The binder covers a face of the Listeria protein Lmo0379 formed by several strands and their adjoining loops, where aromatic side chains lie among polar and charged ones.

Target sequence: MFKIIESKIKSQGQLSYFKDSHEFISEPRINSDTTILVGYIYIGFDSEYNESTQIWGFHHDFNWKSSKLTPPKFIQGKIILNEDFINPGESKRIGAANSWETIYDESSGWLRFGGVNNSVETCYVEFFPNTIMGIDENGDITELWLCPTLK

Starting binder, a 93-residue minibinder: MTFFERLAEVKDEFDVDLEVEQESDNEFEVEVEAPSEQTAWEAIFAFMDVFIDEAGGSFIEHSMKSKGNKLTVKLTARGLKLTLDVDIDDDDN

Backbone model:
Amino acid sequence: MFKIIESKIKSQGQLSYFKDSHEFISEPRINSDTTILVGYIYIGFDSEYNESTQIWGFHHDFNWKSSKLTPPKFIQGKIILNEDFINPGESKRIGAANSWETIYDESSGWLRFGGVNNSVETCYVEFFPNTIMGIDENGDITELWLCPTLK
Amino acid sequence: MTFFERLAEVKDEFDVDLEVEQESDNEFEVEVEAPSEQTAWEAIFAFMDVFIDEAGGSFIEHSMKSKGNKLTVKLTARGLKLTLDVDIDDDDN
């Protein structure tokens, strides 16, 4: 489903989480013509290069578990959406995310939304500031690691 | 199961008042009122599941406003024309 392009150029912007509306917002807004829905969080992709842009969407905190988290080693880059998976102007939901849980580390501000993942072959890509996707050896998403500014 | 039947299931399952209004060809406003904020959010997510399935891969954007136990979600599906032909029965008590 996904491919990775490593880049030394760091993305710019801010990921925020608004507690009162339970909403992730990425700023500044980047145009996205295609989305992947992970739970109720959208991951945007541009139509020209199928490259990841940013996230936005809803993620209520009523069932978050508190625990210490150490974010994984990650690279800077972009995620490429496979053209055969989705057409431009469409949205597609990732079914695996329906069973995922959210762990939040209040001391660091890191959040993991993901399933059980025992694979050491998962690659982690920061494609927007504090916005990391885990992708396994099959090109499938395993988790999101997010460190939003709380609002 | 039809869109309206699935919507009625959300109303029954979550003990909520749920209203859907079509504001344009591709823009819908959903209002949920519930006994608690958590129930309202769980119900609105269940409704979003129904809407996402009905949209059939259309690009979906949304915004939300909250006031106490009342949530209003505006859903926009670019390129989708989804018309509600029948008013939703508001029998949730």
């Amino acid at each position: 489903m996904f491919k990775i392009i490593e880049s030394k150029i760091k993305s710019q912007g801010q990921l925020s989480y608004f507690k009162d509306s339970h909403e992730f917002i990425s700023e500044p807004r980047i145009n996205s013509d295609t989305t992947i829905l992970v739970g109720y969080i959208y991951i945007g992709f541009d139509s020209e290069y199928n490259e990841s842009t940013q996230i936005w969407g809803f993620h209520h905190d009523f069932n978050w578990k508190s625990s210490k988290l150490t974010p994984p080693k990650f690279i800077q880059g972009k995620i490429i959406l496979n053209e055969d998976f989705i057409n431009p102007g469409e949205s597609k939901r990732i079914g695996a995310a329906n069973s995922w849980e959210t762990i939040y580390d209040e001391s660091s501000g890191w959040l993991r939304f993901g399933g059980v993942n025992n694979s050491v072959e998962t690659c982690y890509v920061e494609f927007f500031p504090n916005t990391i996707m885990g992708i396994d050896e099959n090109g499938d998403i395993t988790e999101l690691w997010l460190c939003p500014t709380l609002k | 199961m039809t869109f309206f039947e699935r919507l009625a299931e959300v109303k029954d399952e979550f003990d909520v008042d749920l209203e859907v209004e079509q504001e344009s060809d591709n823009e819908f406003e959903v209002e949920v009122e519930a006994p608690s904020e958590q129930t309202a959010w769980e119900a609105i997510f269940a409704f979003m599941d129904v809407f996402i399935d009905e949209a059939g891969g259309s690009f979906i954007e949304h915004s939300m406003k909250s006031k106490g136990n009342k949530l209003t979600v505006k859903l926009t599906a670019r390129g989708l024309k989804l018309t509600l032909d029948v008013d939703i029965d508001d029998d949730d008590n």

The binder's second helix sets Trp41, Phe45 and Met48 against target aromatics, including Tyr40 and Phe58, while binder Asp49 forms a salt bridge with target Arg93. The following loop and third strand extend the interface to target Thr35, Tyr42 and Ser91. All structures and binding changes described here are computed, not measured. Each variant is compared with its parent, the best design up to that point.

## Variant 1: F45I and G57L

Carrying F45I and G57L, the binder is predicted to interact far more weakly than the parent. In the parent, helical Phe45 rests against target Tyr40, Phe58 and His60, and loop residue Gly57 grazes target Ser91. The variant has no reliable modelled placement, so neither its contacts nor each mutation's share of the loss can be assigned.

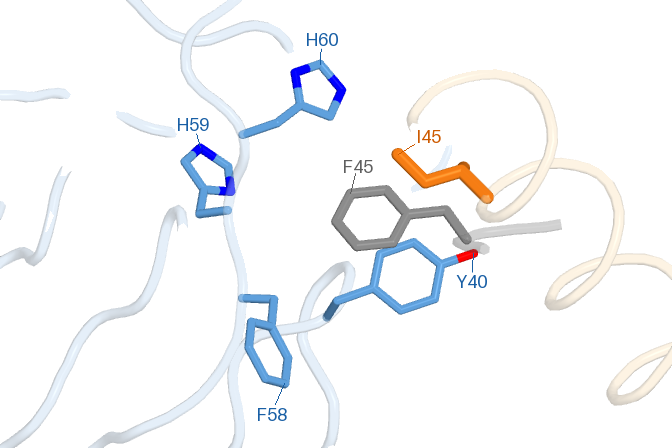
F45I beside target Tyr40, Phe58, His59 and His60, with the old side chain gray, the new one orange and target residues blue. Dashes in these pictures mark polar contacts in a single prediction; the text follows the consensus of the predictions, so the two can differ.

## Variant 2: R78K

R78K makes no appreciable difference to predicted binding. Neither arginine nor lysine at this binder loop position keeps a stable contact with the target, and the exchange preserves the positive charge. The starting design remains the parent.

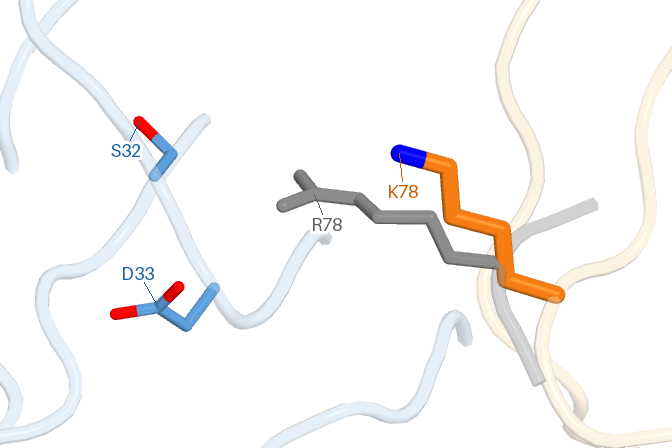
R78K with target Ser32 and Asp33.

## Variant 3: F45M

F45M yields a binder predicted to be about equivalent to the parent. Methionine keeps the contacts with target Tyr40 and His60 but loses Phe58, while binder Phe59 and Ile60 gain contacts with target Gly89 and Ser91. A flexible nonpolar chain can apparently stand in for the ring here. The mutation is not carried forward.

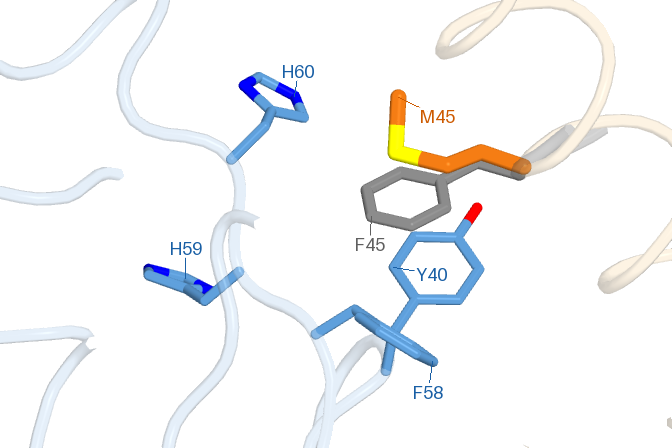
F45M with target Tyr40, Phe58, His59 and His60.

## Variant 4: E37L

Against the parent, E37L is computed to be worse. Leucine at this helical position still touches target Phe62 but cannot reproduce the glutamate's hydrogen bond to target His22. Binder Trp41 also loses target Ser21, and binder Asp49 no longer packs against target Tyr40. The result suggests that a polar partner for His22 is worth more than added hydrophobicity.

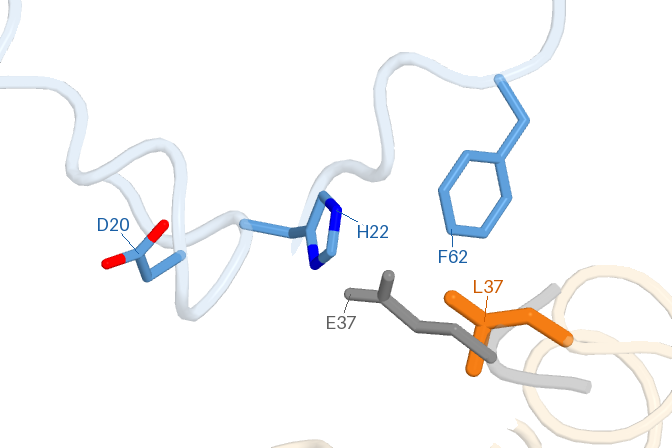
E37L with target Asp20, His22 and Phe62.

## Variant 5: M48V and I52Q

The M48V and I52Q variant is expected to bind more loosely than the parent. Both mutations lie in the second helix. The shorter Val48 retains target Tyr40 but no longer reaches Phe58, and Gln52 trades nonpolar contact with target Leu37 and Arg93 for a hydrogen bond to Arg93. New contacts from the binder's third strand do not appear to offset the lost packing, though neither mutation is tested alone.

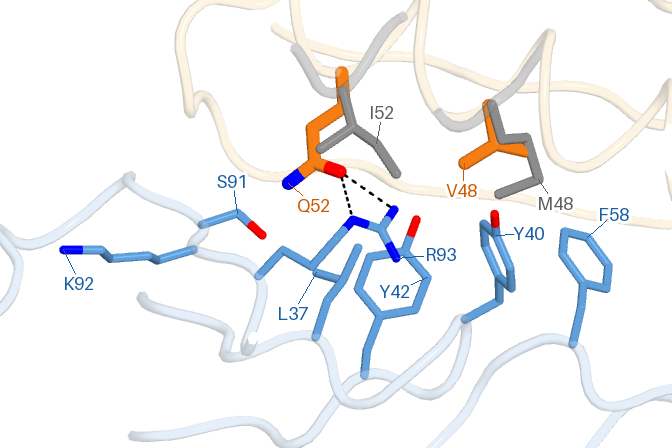
M48V and I52Q with target Leu37, Tyr40, Tyr42, Phe58 and Arg93.

## Variant 6: F59Y

With F59Y, the modelled interaction is far stronger than the parent's. In the binder loop, Phe59 contacts only target Thr35. Tyr59 lies across target Asp33, Thr34, Thr35 and Gly89, hydrogen-bonds to the Ser32 backbone, and pairs its own backbone with that of Gly89. The added hydroxyl probably anchors the ring along this polar edge. Elsewhere, binder Glu37, Ile60 and Val73 gain packing against target His22, Ser91 and Phe58, respectively. This variant becomes the parent.

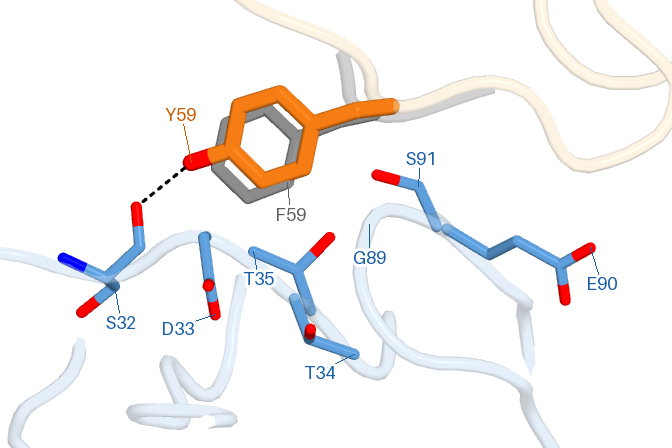
F59Y with target Ser32, Asp33, Thr34, Thr35 and Gly89.

## Variant 7: W41Y and F45E

W41Y and F45E together make predicted binding far worse. Binder Trp41 spans target Ser21, His22, Phe58, His60 and Phe62; tyrosine keeps His22 and Phe62 and hydrogen-bonds to the Ser21 backbone. Glu45 stays with target Tyr40. Both positions lose Phe58 and His60, which plausibly leaves this aromatic patch poorly covered, but the pairing does not show which mutation matters more.

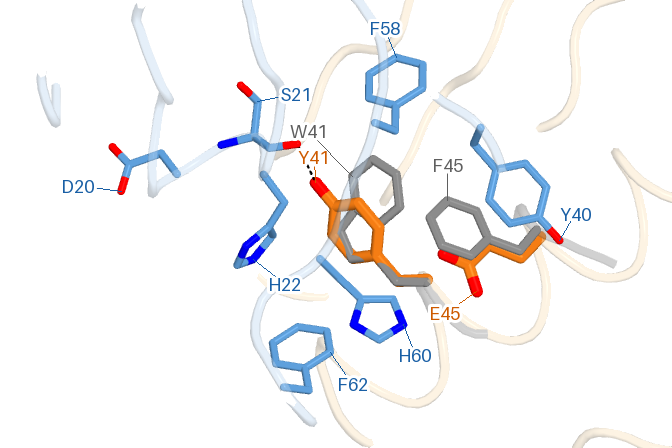
W41Y and F45E with target Ser21, His22, Tyr40, Phe58, His60 and Phe62.

## Variant 8: W41Y

W41Y alone yields a much looser binder in the prediction. Tyr41 again gains the hydrogen bond to the target Ser21 backbone and gives up Phe58 and His60, and binder Met48 loses Phe58 too. This mutation is thus sufficient for a large loss, probably because a single ring cannot bridge the surface that the broader indole covers.

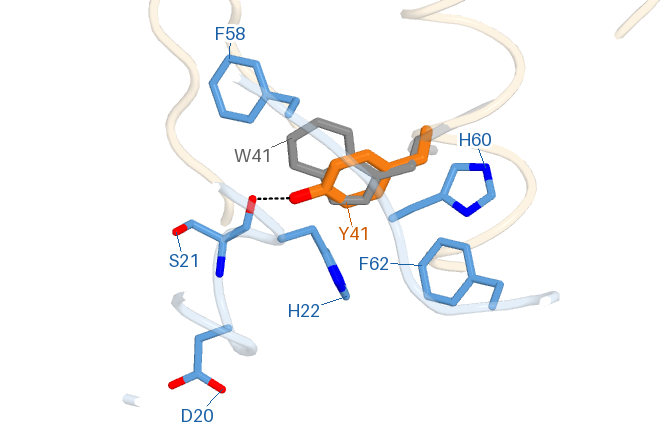
W41Y with target Ser21, His22, Phe58, His60 and Phe62.

## Variant 9: I60S and H62V

Relative to the parent, I60S with H62V is computed to be far worse. Binder Ile60 lies against target Tyr42 and Ser91, and binder His62, in the third strand, against Tyr42 and Phe58. Ser60 only brushes the target around Ser91, Val62 makes just a backbone hydrogen bond to Tyr42, and the binder shifts position. Shrinking both side chains likely removes the support around Tyr42, although their effects cannot be separated.

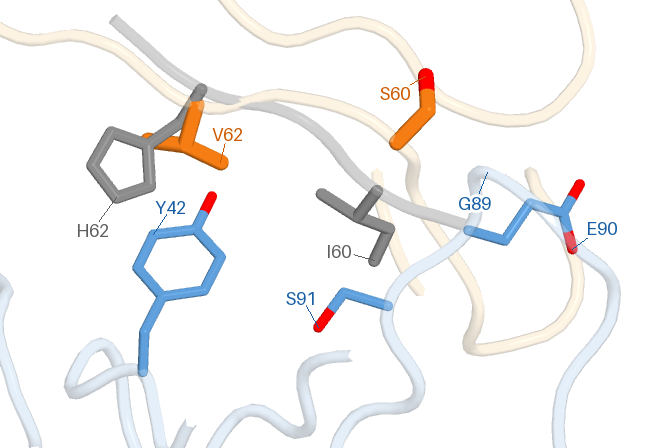
I60S and H62V with target Tyr42, Gly89, Glu90 and Ser91, with the old binder overlaid on the new pose.

## Variant 10: S66Y

S66Y is expected to bind much more loosely than the parent. Ser66, in the binder's third strand, has only a marginal contact with target Asp20, and tyrosine makes no lasting contact. Packing is lost elsewhere, between binder Glu37, Met48 and Asp49 and target His22, Phe58 and Tyr40, respectively. The local contacts do not explain so large an effect.

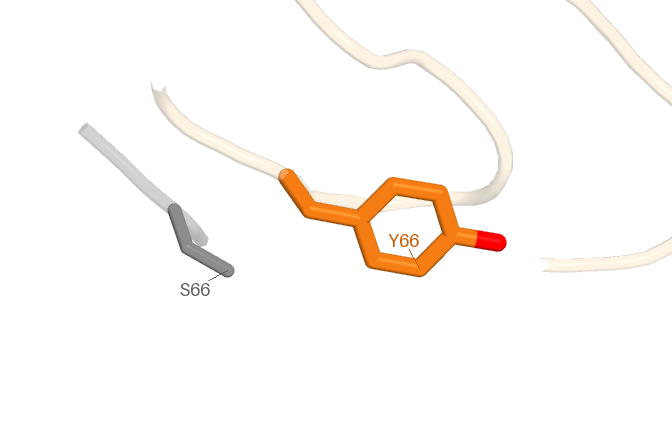
S66Y with the old binder overlaid on the new pose and no target residue close enough to be drawn.

## Variant 11: E37S and I60Y

Carrying E37S and I60Y, the binder forms a far weaker predicted interaction than the parent. Ser37 keeps target Phe62 but loses His22 entirely. Tyr60 retains the isoleucine's contacts and adds target Leu37, which binder Ile52 in turn loses. The missing hydrogen bond to His22 echoes E37L, but crowding by the larger ring may also contribute.

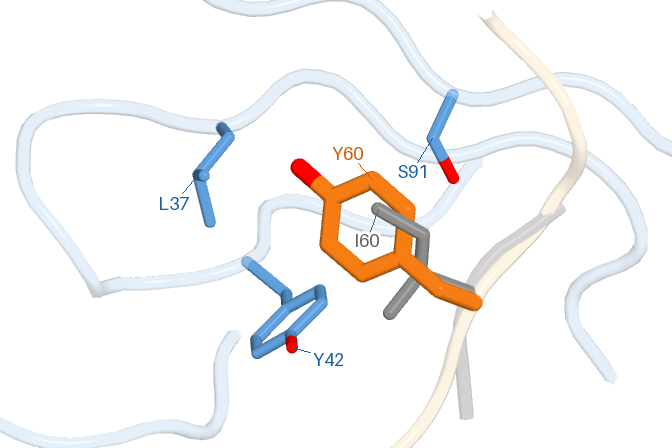
I60Y with target Leu37, Tyr42 and Ser91.

## Variant 12: F45H and Y59F

F45H and Y59F make the modelled binding far worse. His45 keeps target Tyr40 and His60 but loses Phe58. Without the hydroxyl, binder residue 59 leaves the target's Ser32 to Thr35 stretch and Gly89, touching Tyr42 instead. Reversing the earlier gain could account for much of the loss, so the effect of histidine remains uncertain.

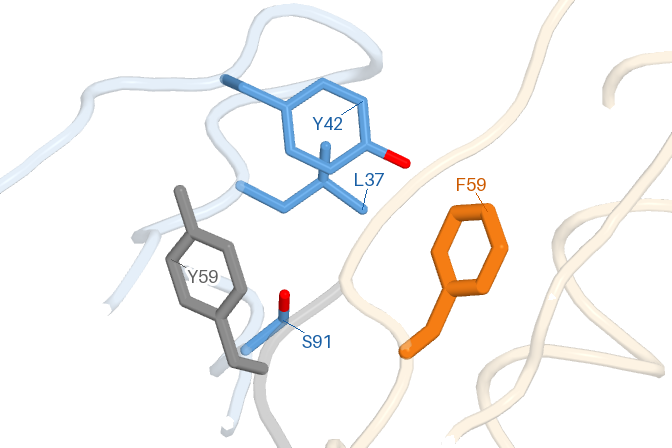
Y59F with target Leu37, Tyr42 and Ser91, with the old binder overlaid on the new pose.

## Variant 13: G57I

G57I yields a binder predicted to be much looser than the parent. In the parent's loop, Gly57 forms a backbone hydrogen bond with the backbone of target Ser91, whereas isoleucine only skims that residue. Binder Tyr59 also loses its hydrogen bond to target Ser32 and its contact with Asp33. The loop may need a conformation that glycine adopts more easily than other residues.

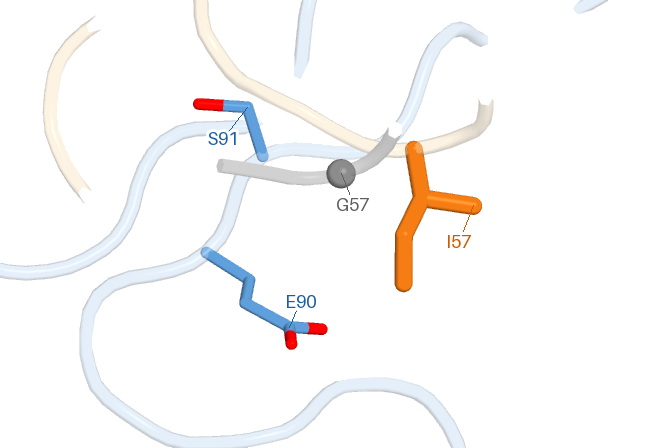
G57I with target Glu90 and Ser91.

## Variant 14: F45E

Compared with the parent, F45E alone is computed to be far worse. Glutamate stays against target Tyr40 and hydrogen-bonds to His60, but loses packing with Phe58 and His60. Because methionine also lost Phe58 without a penalty in the earlier parent, the likelier cause is the cost of partly burying a charge among aromatic rings.

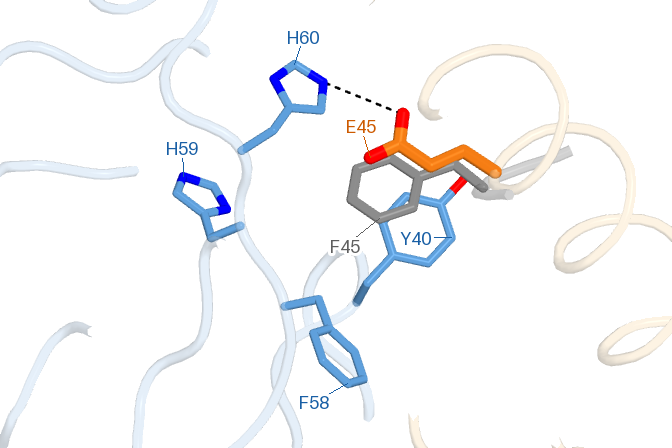
F45E with target Tyr40, Phe58, His59 and His60.

## Variant 15: G57M

G57M is expected to bind far less tightly than the parent. Methionine preserves the backbone hydrogen bond with target Ser91 and adds contacts with target Ile86, Glu90 and Lys92. However, binder Glu37, Met48 and Met64 lose packing against target His22, Phe58 and Ser21, respectively. Keeping the Ser91 bond is evidently not enough, and a bulky residue here may disturb how the whole binder sits.

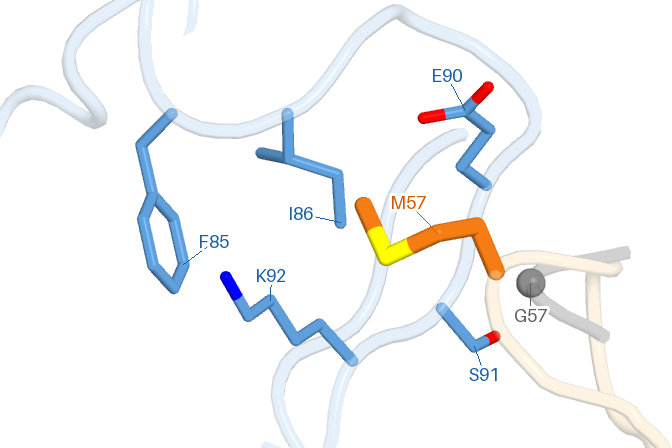
G57M with target Ile86, Glu90, Ser91 and Lys92.

## Variant 16: H62Q and M64S

With H62Q and M64S, the predicted interaction is stronger than the parent's. Both mutations lie in the binder's third strand. Gln62 keeps the histidine's contacts with target Tyr42 and Phe58 and adds a hydrogen bond to Tyr42. Ser64 gives up target Ser21, stays against Phe58 and hydrogen-bonds to Glu23. Adding polar bonds while keeping the aromatic contacts probably explains the gain, though neither mutation can be credited alone. Both are carried forward.

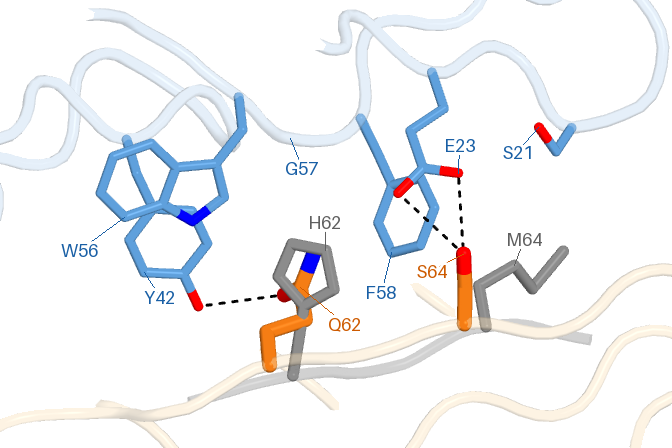
H62Q and M64S with target Ser21, Glu23, Tyr42 and Phe58.

## The final design and the target's preferences

The best design overall combines F59Y, H62Q and M64S. Its interface is modelled with confidence, and it is predicted to bind far better than the starting design.

Final binder: MTFFERLAEVKDEFDVDLEVEQESDNEFEVEVEAPSEQTAWEAIFAFMDVFIDEAGGSYIEQSSKSKGNKLTVKLTARGLKLTLDVDIDDDDN

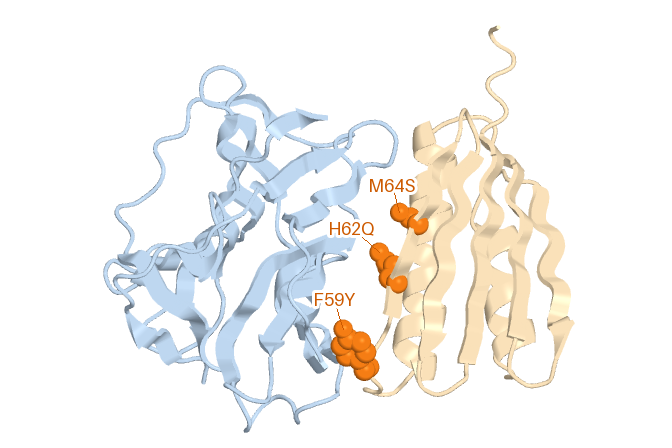
The final complex, with the target in pale blue, the binder in pale orange and side chains that differ from the start as orange spheres.

The predictions favor broad nonpolar cover of the target's aromatic patch around Tyr40, Phe58, His60 and Phe62. On the binder, this means tryptophan at 41 and phenylalanine at 45, where methionine is tolerated in the starting design. Paired mutations also suggest keeping Met48, Ile52 and Ile60. Asp49 retains its salt bridge with target Arg93 but is never varied.

Around that patch, the predictions favor well-placed hydrogen bonds: binder Tyr59 to the target Ser32 backbone, Glu37 to target His22 and, as a pair, Gln62 and Ser64 to target Tyr42 and Glu23. Glycine is preferred at binder position 57. They disfavor bulk at 57 or 66, a smaller ring at 41, a negative charge at 45, and hydrogen bonds gained at the expense of aromatic packing.